The starting design was a 92-residue minibinder that lay against strands and loops of an ATP-dependent DNA ligase from Kibdelosporangium phytohabitans, or possibly one domain of it.

Target: MVHSGSVDRPAFVLHDHRKPRPHFDLRLEEDGVLRSWAVPRGMPEQGENRLAVPVPDHDLDHLTYEDADKSIADIGWWEEHDRTERRMLFTLHGRQGAVRYALIHTGPDWLLRRTRQQP

Starting design: NDDDEDRDVDVLVVVLPEDDGEDLLGAATITVRNGSTATVTVPIEDADDLVVLVFVIPDEIGDDIVDRTTVDFTATRNDPRTVTVTITVTIN

Predicted structure:
């Protein structure tokens, strides 16, 4: 059996998680798991920076998971544009179109930025 | 009200280039007691123009301190390799 080490259109999901208080969970498929960040103040608007708190990876089955307190706010695929040890530039291709972001690693926590330059 | 009187707030300070700010210049964390002021000096990469961002770090996901805390700060640049940030937090 032959397995590719890469995925052409890796999936993402944005969960609207309502407990214990409203926040978003951003999950990006990479290396067979969902790399995940909690975004306590919600996804950034144009040019904004939001705290992104790394949380444990999830299995890929979580892509479509919902319950009474967690729903899918957006879903689709993502693409990486550039990555260094301190940041990654990427685009989410969701239900309403493409939006470009940056994840910036500042130490134990990250920033999530909606970049000024959009596709 | 008085439940938070002695509470410490963890704060992330981030320094980015002013124009297209995806390349981190520097970052630091500092703990500030509710109602108190503290100062942190952040080592940075040299840049002409910069912006300072300050974030409350929750103790755990869902902690309402993120929504109830007012953060006031000032930043000064004494030399090209550092930014000094003075931070006051108030939990409402």
């Amino acid at each position: 059996m032959v397995h590719s080490g890469s995925v052409d259109r890796p999936a993402f999901v944005l969960h609207d998680h309502r407990k214990p208080r409203p926040h978003f969970d951003l999950r990006l498929e990479e290396d067979g798991v969902l790399r995940s960040w909690a975004v306590p103040r919600g996804m950034p608007e144009q040019g904004e920076n939001r705290l992104a708190v790394p949380v444990p990876d999830h299995d890929l089955d979580h892509l479509t998971y919902e319950d009474a307190d967690k729903s899918i706010a957006d879903i689709g695929w993502w693409e990486e544009h550039d990555r260094t040890e301190r940041r990654m530039l990427f685009t989410l291709h969701g239900r309403q179109g493409a939006v470009r972001y940056a994840l910036i690693h500042t130490g134990p926590d990250w920033l999530l930025r909606r970049t000024r330059q959009q596709p | 009200n008085d439940d938070d009187e002695d509470r410490d707030v963890d704060v992330l300070v981030v320094v980015l280039p002013e124009d297209d700010g995806e390349d981190l210049l520097g970052a630091a964390t500092i703990t500030v007691r509710n109602g108190s002021t503290a100062t942190v000096t952040v080592p940075i990469e040299d840049a002409d123009d910069l912006v300072v961002l300050v974030f409350v770090i929750p103790d755990e996901i869902g902690d309402d301190i993120v929504d109830r805390t007012t953060v006031d700060f000032t930043a000064t640049r004494n030399d090209p390799r550092t930014v000094t940030v003075t931070i006051t937090v108030t939990i409402n």

The binder's Glu22, Asp23, Glu45 and Asp67 formed salt bridges with the target's Arg113, Arg87, Arg86 and Arg41, respectively. Its strands laid Val14 on target Thr106, and Leu53 and Phe55 on target Asn49, while its loop residue Ile61 rested on target His23, Ala38 and Val53. Nothing was tested in the laboratory; all structures and effects on binding are computed predictions. Each candidate carried replacements in the binder and was compared with the baseline, the best design up to then.

The first candidate, p.Glu22Pro, ranked about the same and was not kept. Glutamate had bridged to target Arg113 and lain against Leu89, Ala102 and Thr115, whereas proline touched the target's Arg87 and Leu89. Binder Asp20 took over the salt bridge, which may have offset the loss.

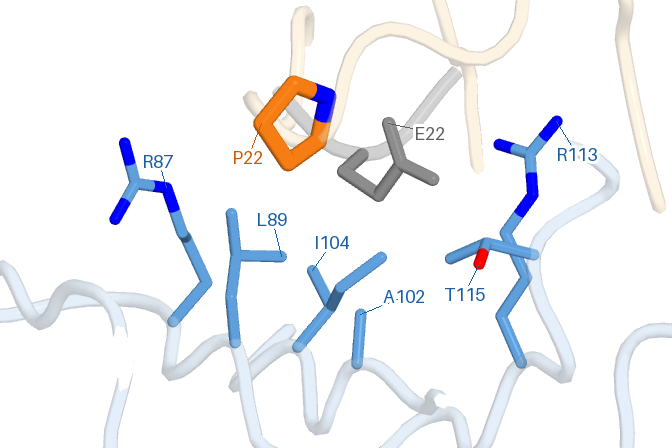
Position 22 in p.Glu22Pro near target Arg87, Leu89 and Arg113, with the old side chain gray, the new one orange and target residues blue. The close-ups each come from a single predicted structure, whose polar contacts are dashed; the text follows the consensus of the predictions, so the two can differ.

With p.Val14Glu, predicted affinity fell sharply. Valine, in the binder's first strand, had sat against target Thr106, and the variant could not be placed reliably. Burying a charge there was probably costly.

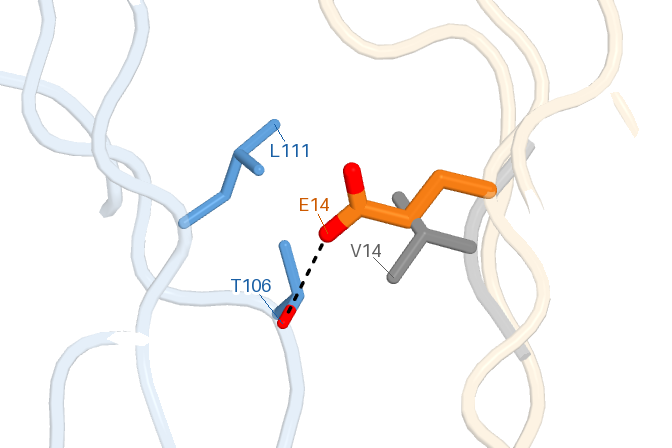
The p.Val14Glu replacement beside target Thr106 and Leu111.

The replacement p.Glu45Val left predicted affinity essentially unchanged, and the baseline stood. The binder loop gave up its salt bridge to target Arg86, and valine found no lasting partner. Exposed ion pairs often contribute little, because water competes for both charges.

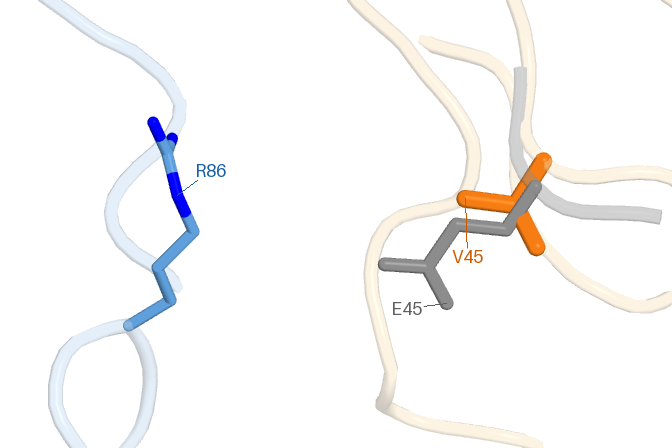
The p.Glu45Val replacement beside target Arg86.

The candidate p.Glu22Gln + p.Phe55Tyr was a poorer predicted binder. It removed the charge that paired with target Arg113 and added a hydroxyl to a ring that had nestled against target Asn49, Arg50 and Leu111. No dependable binding arrangement emerged, and neither replacement could be blamed individually.

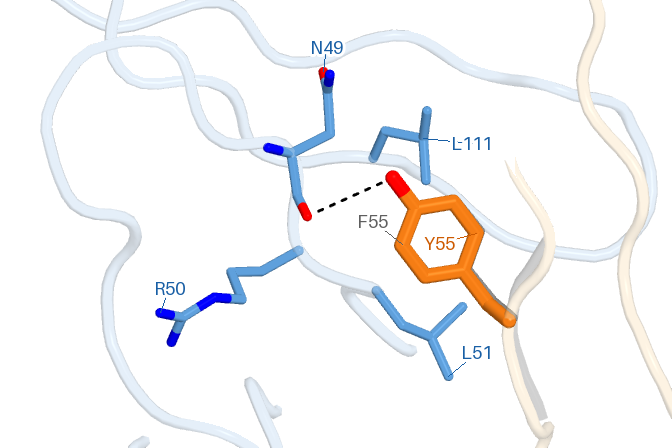
The p.Phe55Tyr replacement among target Asn49, Arg50, Leu51 and Leu111.

Predicted affinity rose with p.Glu22Ile + p.Asp23Asn, which became the baseline. Isoleucine traded the bridge to target Arg113 for packing against Arg87 and Ala102, while asparagine held target Arg87 by a hydrogen bond instead of a salt bridge. A branched hydrocarbon plausibly suited this partly nonpolar patch, though the pairing left the credit uncertain.

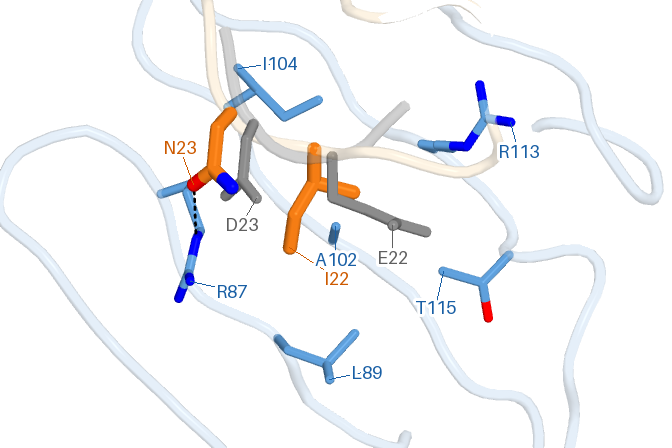
The p.Glu22Ile + p.Asp23Asn replacements near target Arg87, Leu89, Ala102 and Arg113.

The helix replacement p.Asp64Gln ranked level with the baseline and was dropped. Both side chains leaned on target Arg21, suggesting that this contact did not need a charge. An added hydrogen bond from binder Asp20 to the backbone of target Arg116 brought no evident benefit.

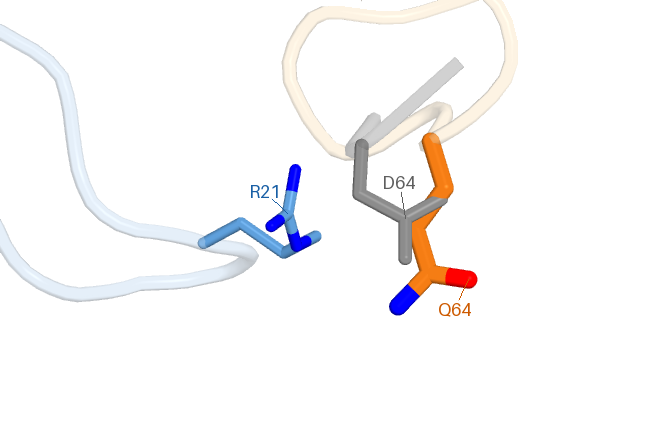
The p.Asp64Gln replacement beside target Arg21.

The loop replacement p.Ile57Val gave a better predicted binder and was carried forward. Valine is one carbon smaller, but both residues only grazed target Leu51 and Asp109, so the contacts did not explain the gain.

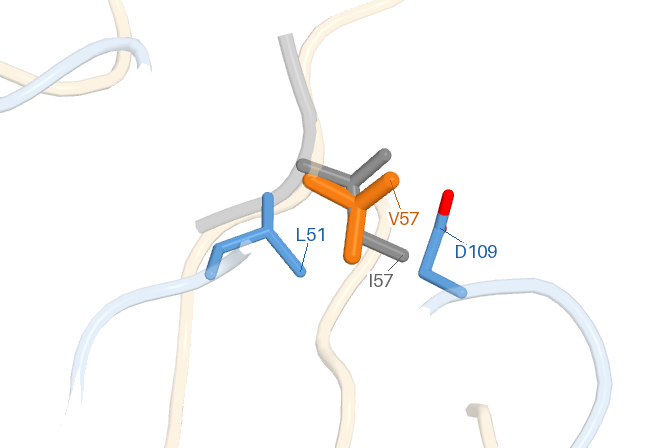
The p.Ile57Val replacement near target Leu51 and Asp109.

The pair p.Leu53Gln + p.Val66Ile ranked far better and formed the new baseline. In the binder's fourth strand, glutamine kept leucine's packing on target Asn49 and added a hydrogen bond, as two amides can. In the helix, isoleucine extended valine's contact with target Arg41 to Pro40, and a backbone hydrogen bond to Arg41 appeared. Either replacement, or both, could have been responsible.

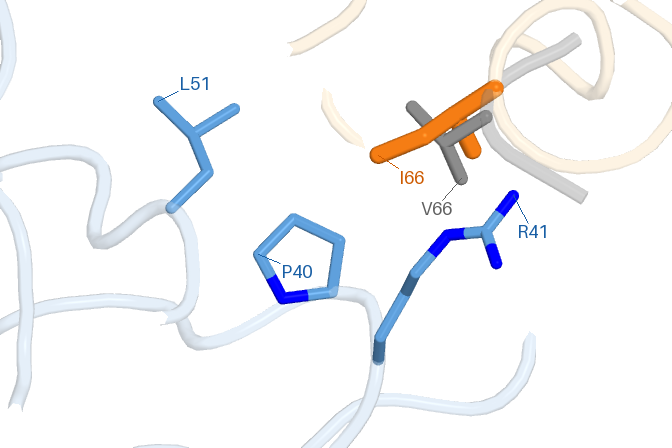
The p.Val66Ile replacement near target Pro40, Arg41 and Leu51.

For p.Gln53Met + p.Ile61Glu, predicted affinity dropped steeply. The binder shifted: methionine lay on target Pro108 rather than bonding to Asn49, and glutamate left isoleucine's site on target His23, Ala38 and Val53 for the Leu89 and Ile104 patch, bridging to Arg113. Binder Val14 and Asp20 also lost contacts. Removing an amide partner and charging a nonpolar contact may both have undermined the original fit.

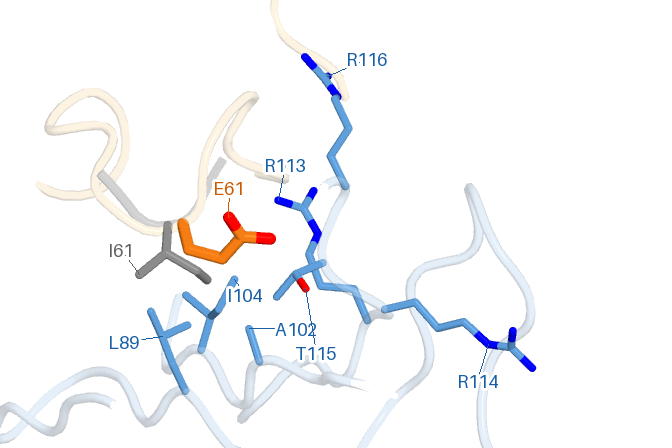
The p.Ile61Glu replacement near target Leu89, Ile104 and Arg113, with the old binder laid onto the new pose.

The candidate p.Gly21Leu was expected to reduce affinity. Glycine had only brushed target Arg113; leucine pressed against it and made a backbone hydrogen bond to target Asn49. However, binder Asp20 lost the salt bridge to Arg113 and the hydrogen bond to the Arg116 backbone that it had in this baseline. The loop may have needed glycine's flexibility to position it.

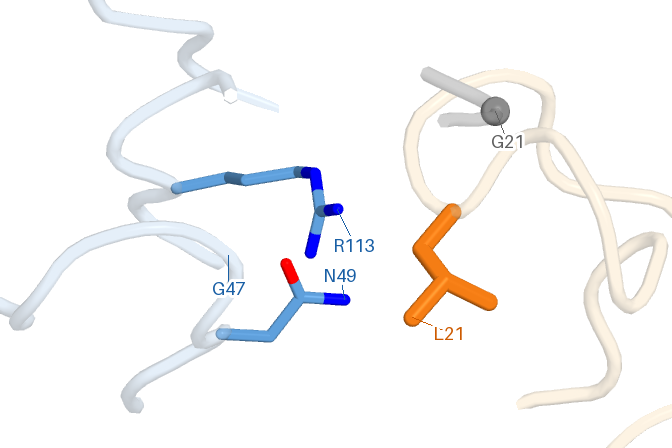
The p.Gly21Leu replacement near target Gly47, Asn49 and Arg113.

Combining p.Ile22Met + p.Glu45Leu produced a much poorer predicted binder. Methionine kept isoleucine's contacts with target Arg87, Ala102 and Ile104 but missed Leu89, and leucine forfeited the bridge to target Arg86. Binder Gly21 gained a backbone bond to target Asn49, while Asp20 again lost its bonds to target Arg113 and Arg116. Since valine had been tolerated at position 45, a disturbed loop around methionine was the likelier, though unproven, cause.

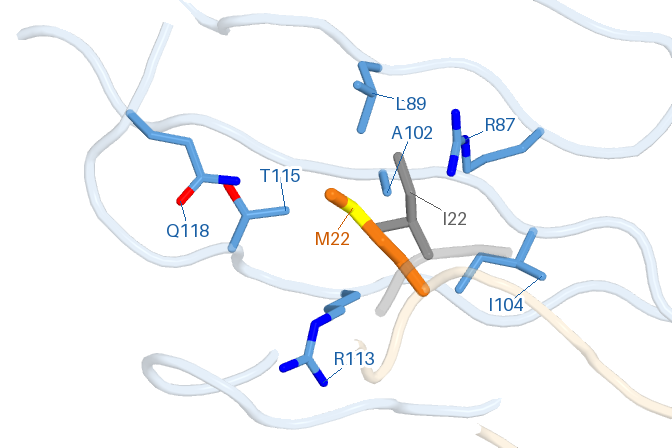
The p.Ile22Met replacement among target Arg87, Leu89, Ala102 and Ile104.

The ranking held about steady with p.Val11Leu, which was not adopted. Neither side chain at this strand position consistently reached the target. Binder Gln53 stopped packing on target Asn49, apparently at little cost.

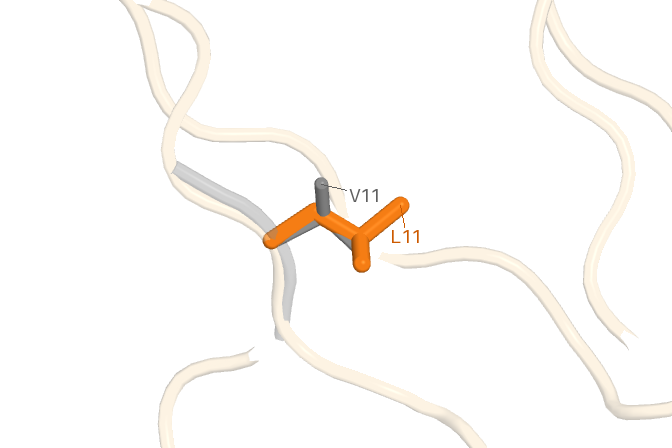
The p.Val11Leu replacement, with no target residue close enough to be drawn.

Predicted affinity fell with p.Leu16Phe + p.Asp20Val. Leucine had scarcely reached target Asn49, whereas phenylalanine lay on target Ile104 and Leu111. Valine made only a backbone bond to target Arg113, replacing aspartate's salt bridge and its hold on Thr115, Arg116 and Gln117. Binder Ile22, Asn23 and Gln53 also lost contacts, although Leu24 reached target Ile104. The new packing seemingly could not repay the lost polar network.

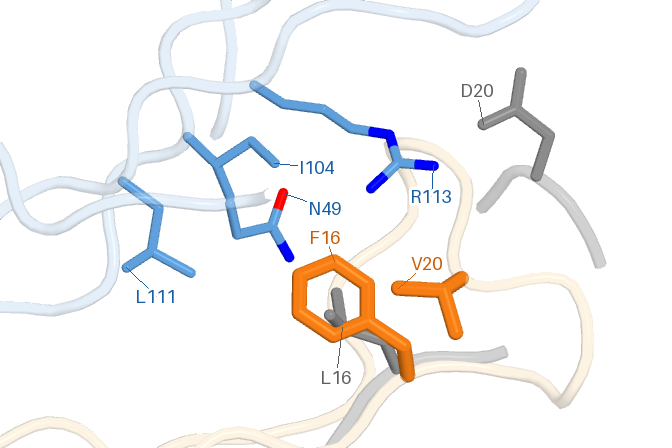
The p.Leu16Phe + p.Asp20Val replacements near target Asn49, Ile104, Leu111 and Arg113, with the old binder laid onto the new pose.

The replacement p.Phe55Trp ranked far worse. Tryptophan touched the same target residues, Asn49, Arg50 and Leu111, and binder Gln53's lost packing on Asn49 had been harmless before. The contacts thus explained little, though the larger ring may have fitted poorly.

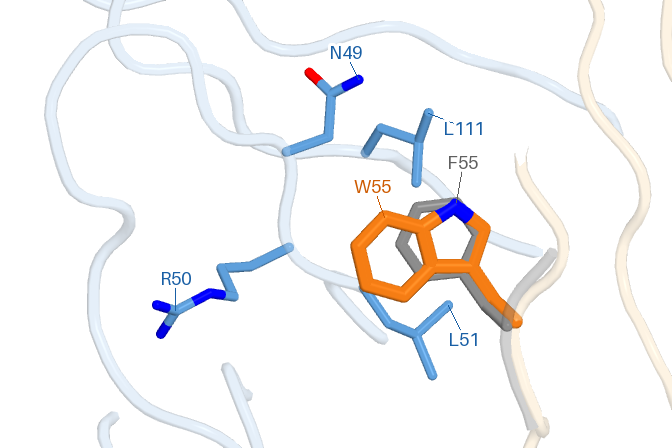
The p.Phe55Trp replacement among target Asn49, Arg50, Leu51 and Leu111.

A poorer predicted binder came from p.Leu12Asp + p.Val14Pro. Both original residues had rested on target Thr106. Aspartate now sat near target Asp109, a like charge, and proline retained only valine's contact with target Leu111, although binder Leu16 reached target Ile104. Repulsion and proline's tendency to disrupt strands were both plausible causes.

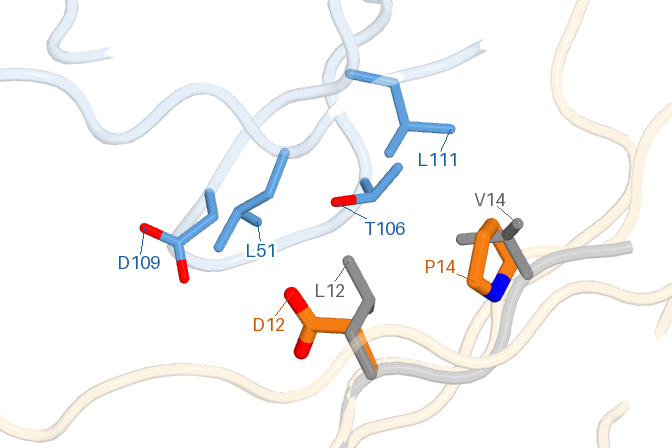
The p.Leu12Asp + p.Val14Pro replacements near target Thr106, Asp109 and Leu111.

The reversion p.Asn23Asp was expected to enhance affinity and was kept. The hydrogen bond to target Arg87 became a salt bridge again, apparently outweighing binder Ala27's lost contact with target Thr106. This suggested that isoleucine had driven the earlier gain of p.Glu22Ile + p.Asp23Asn.

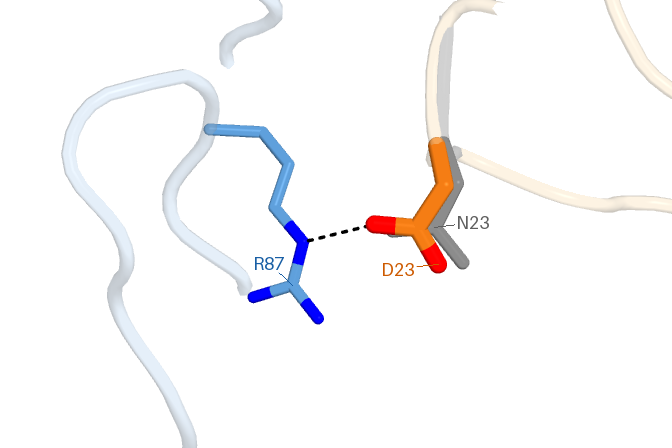
The p.Asn23Asp replacement beside target Arg87.

That candidate was the best overall. It carried p.Glu22Ile + p.Leu53Gln + p.Ile57Val + p.Val66Ile, ranked far better than the start and had a confidently predicted interface.

Final design: NDDDEDRDVDVLVVVLPEDDGIDLLGAATITVRNGSTATVTVPIEDADDLVVQVFVVPDEIGDDIIDRTTVDFTATRNDPRTVTVTITVTIN

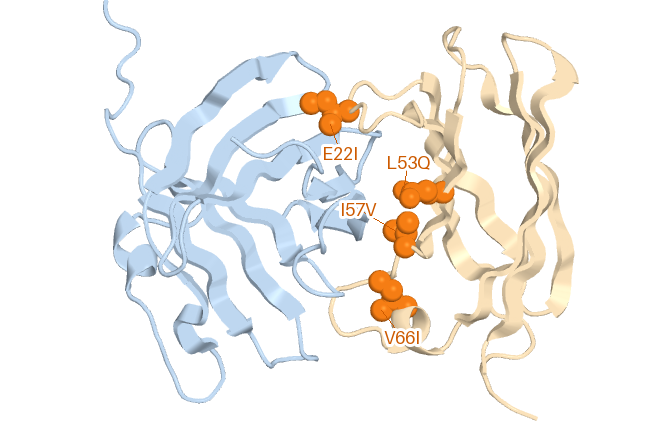
The final complex, with the target pale blue, the binder pale orange and side chains that differ from the start as orange spheres.

For this target, the predictions favored nonpolar packing bordered by well-placed acids. In the binder, that meant Ile22 on target Arg87, Leu89, Ala102 and Ile104; Leu12 and Val14 on Thr106; Phe55 on Asn49, Arg50 and Leu111; and Ile61 on His23, Ala38 and Val53. Binder Asp20 paired with target Arg113 and Arg116, and Asp23 with Arg87. The models also preferred valine at position 57 and, as a pair, an amide at 53 facing target Asn49 with isoleucine at 66 on target Pro40 and Arg41. Binder Asp67 bridged to target Arg21 and Arg41 but was never varied, while positions 11, 45 and 64 tolerated change.

The predictions argued against a charge at binder position 14, a larger ring at 55 and bulk in place of Gly21. Less certainly, because they came in pairs, they disfavored acids at 12 or 61, methionine at 22 and the loss of Asp20.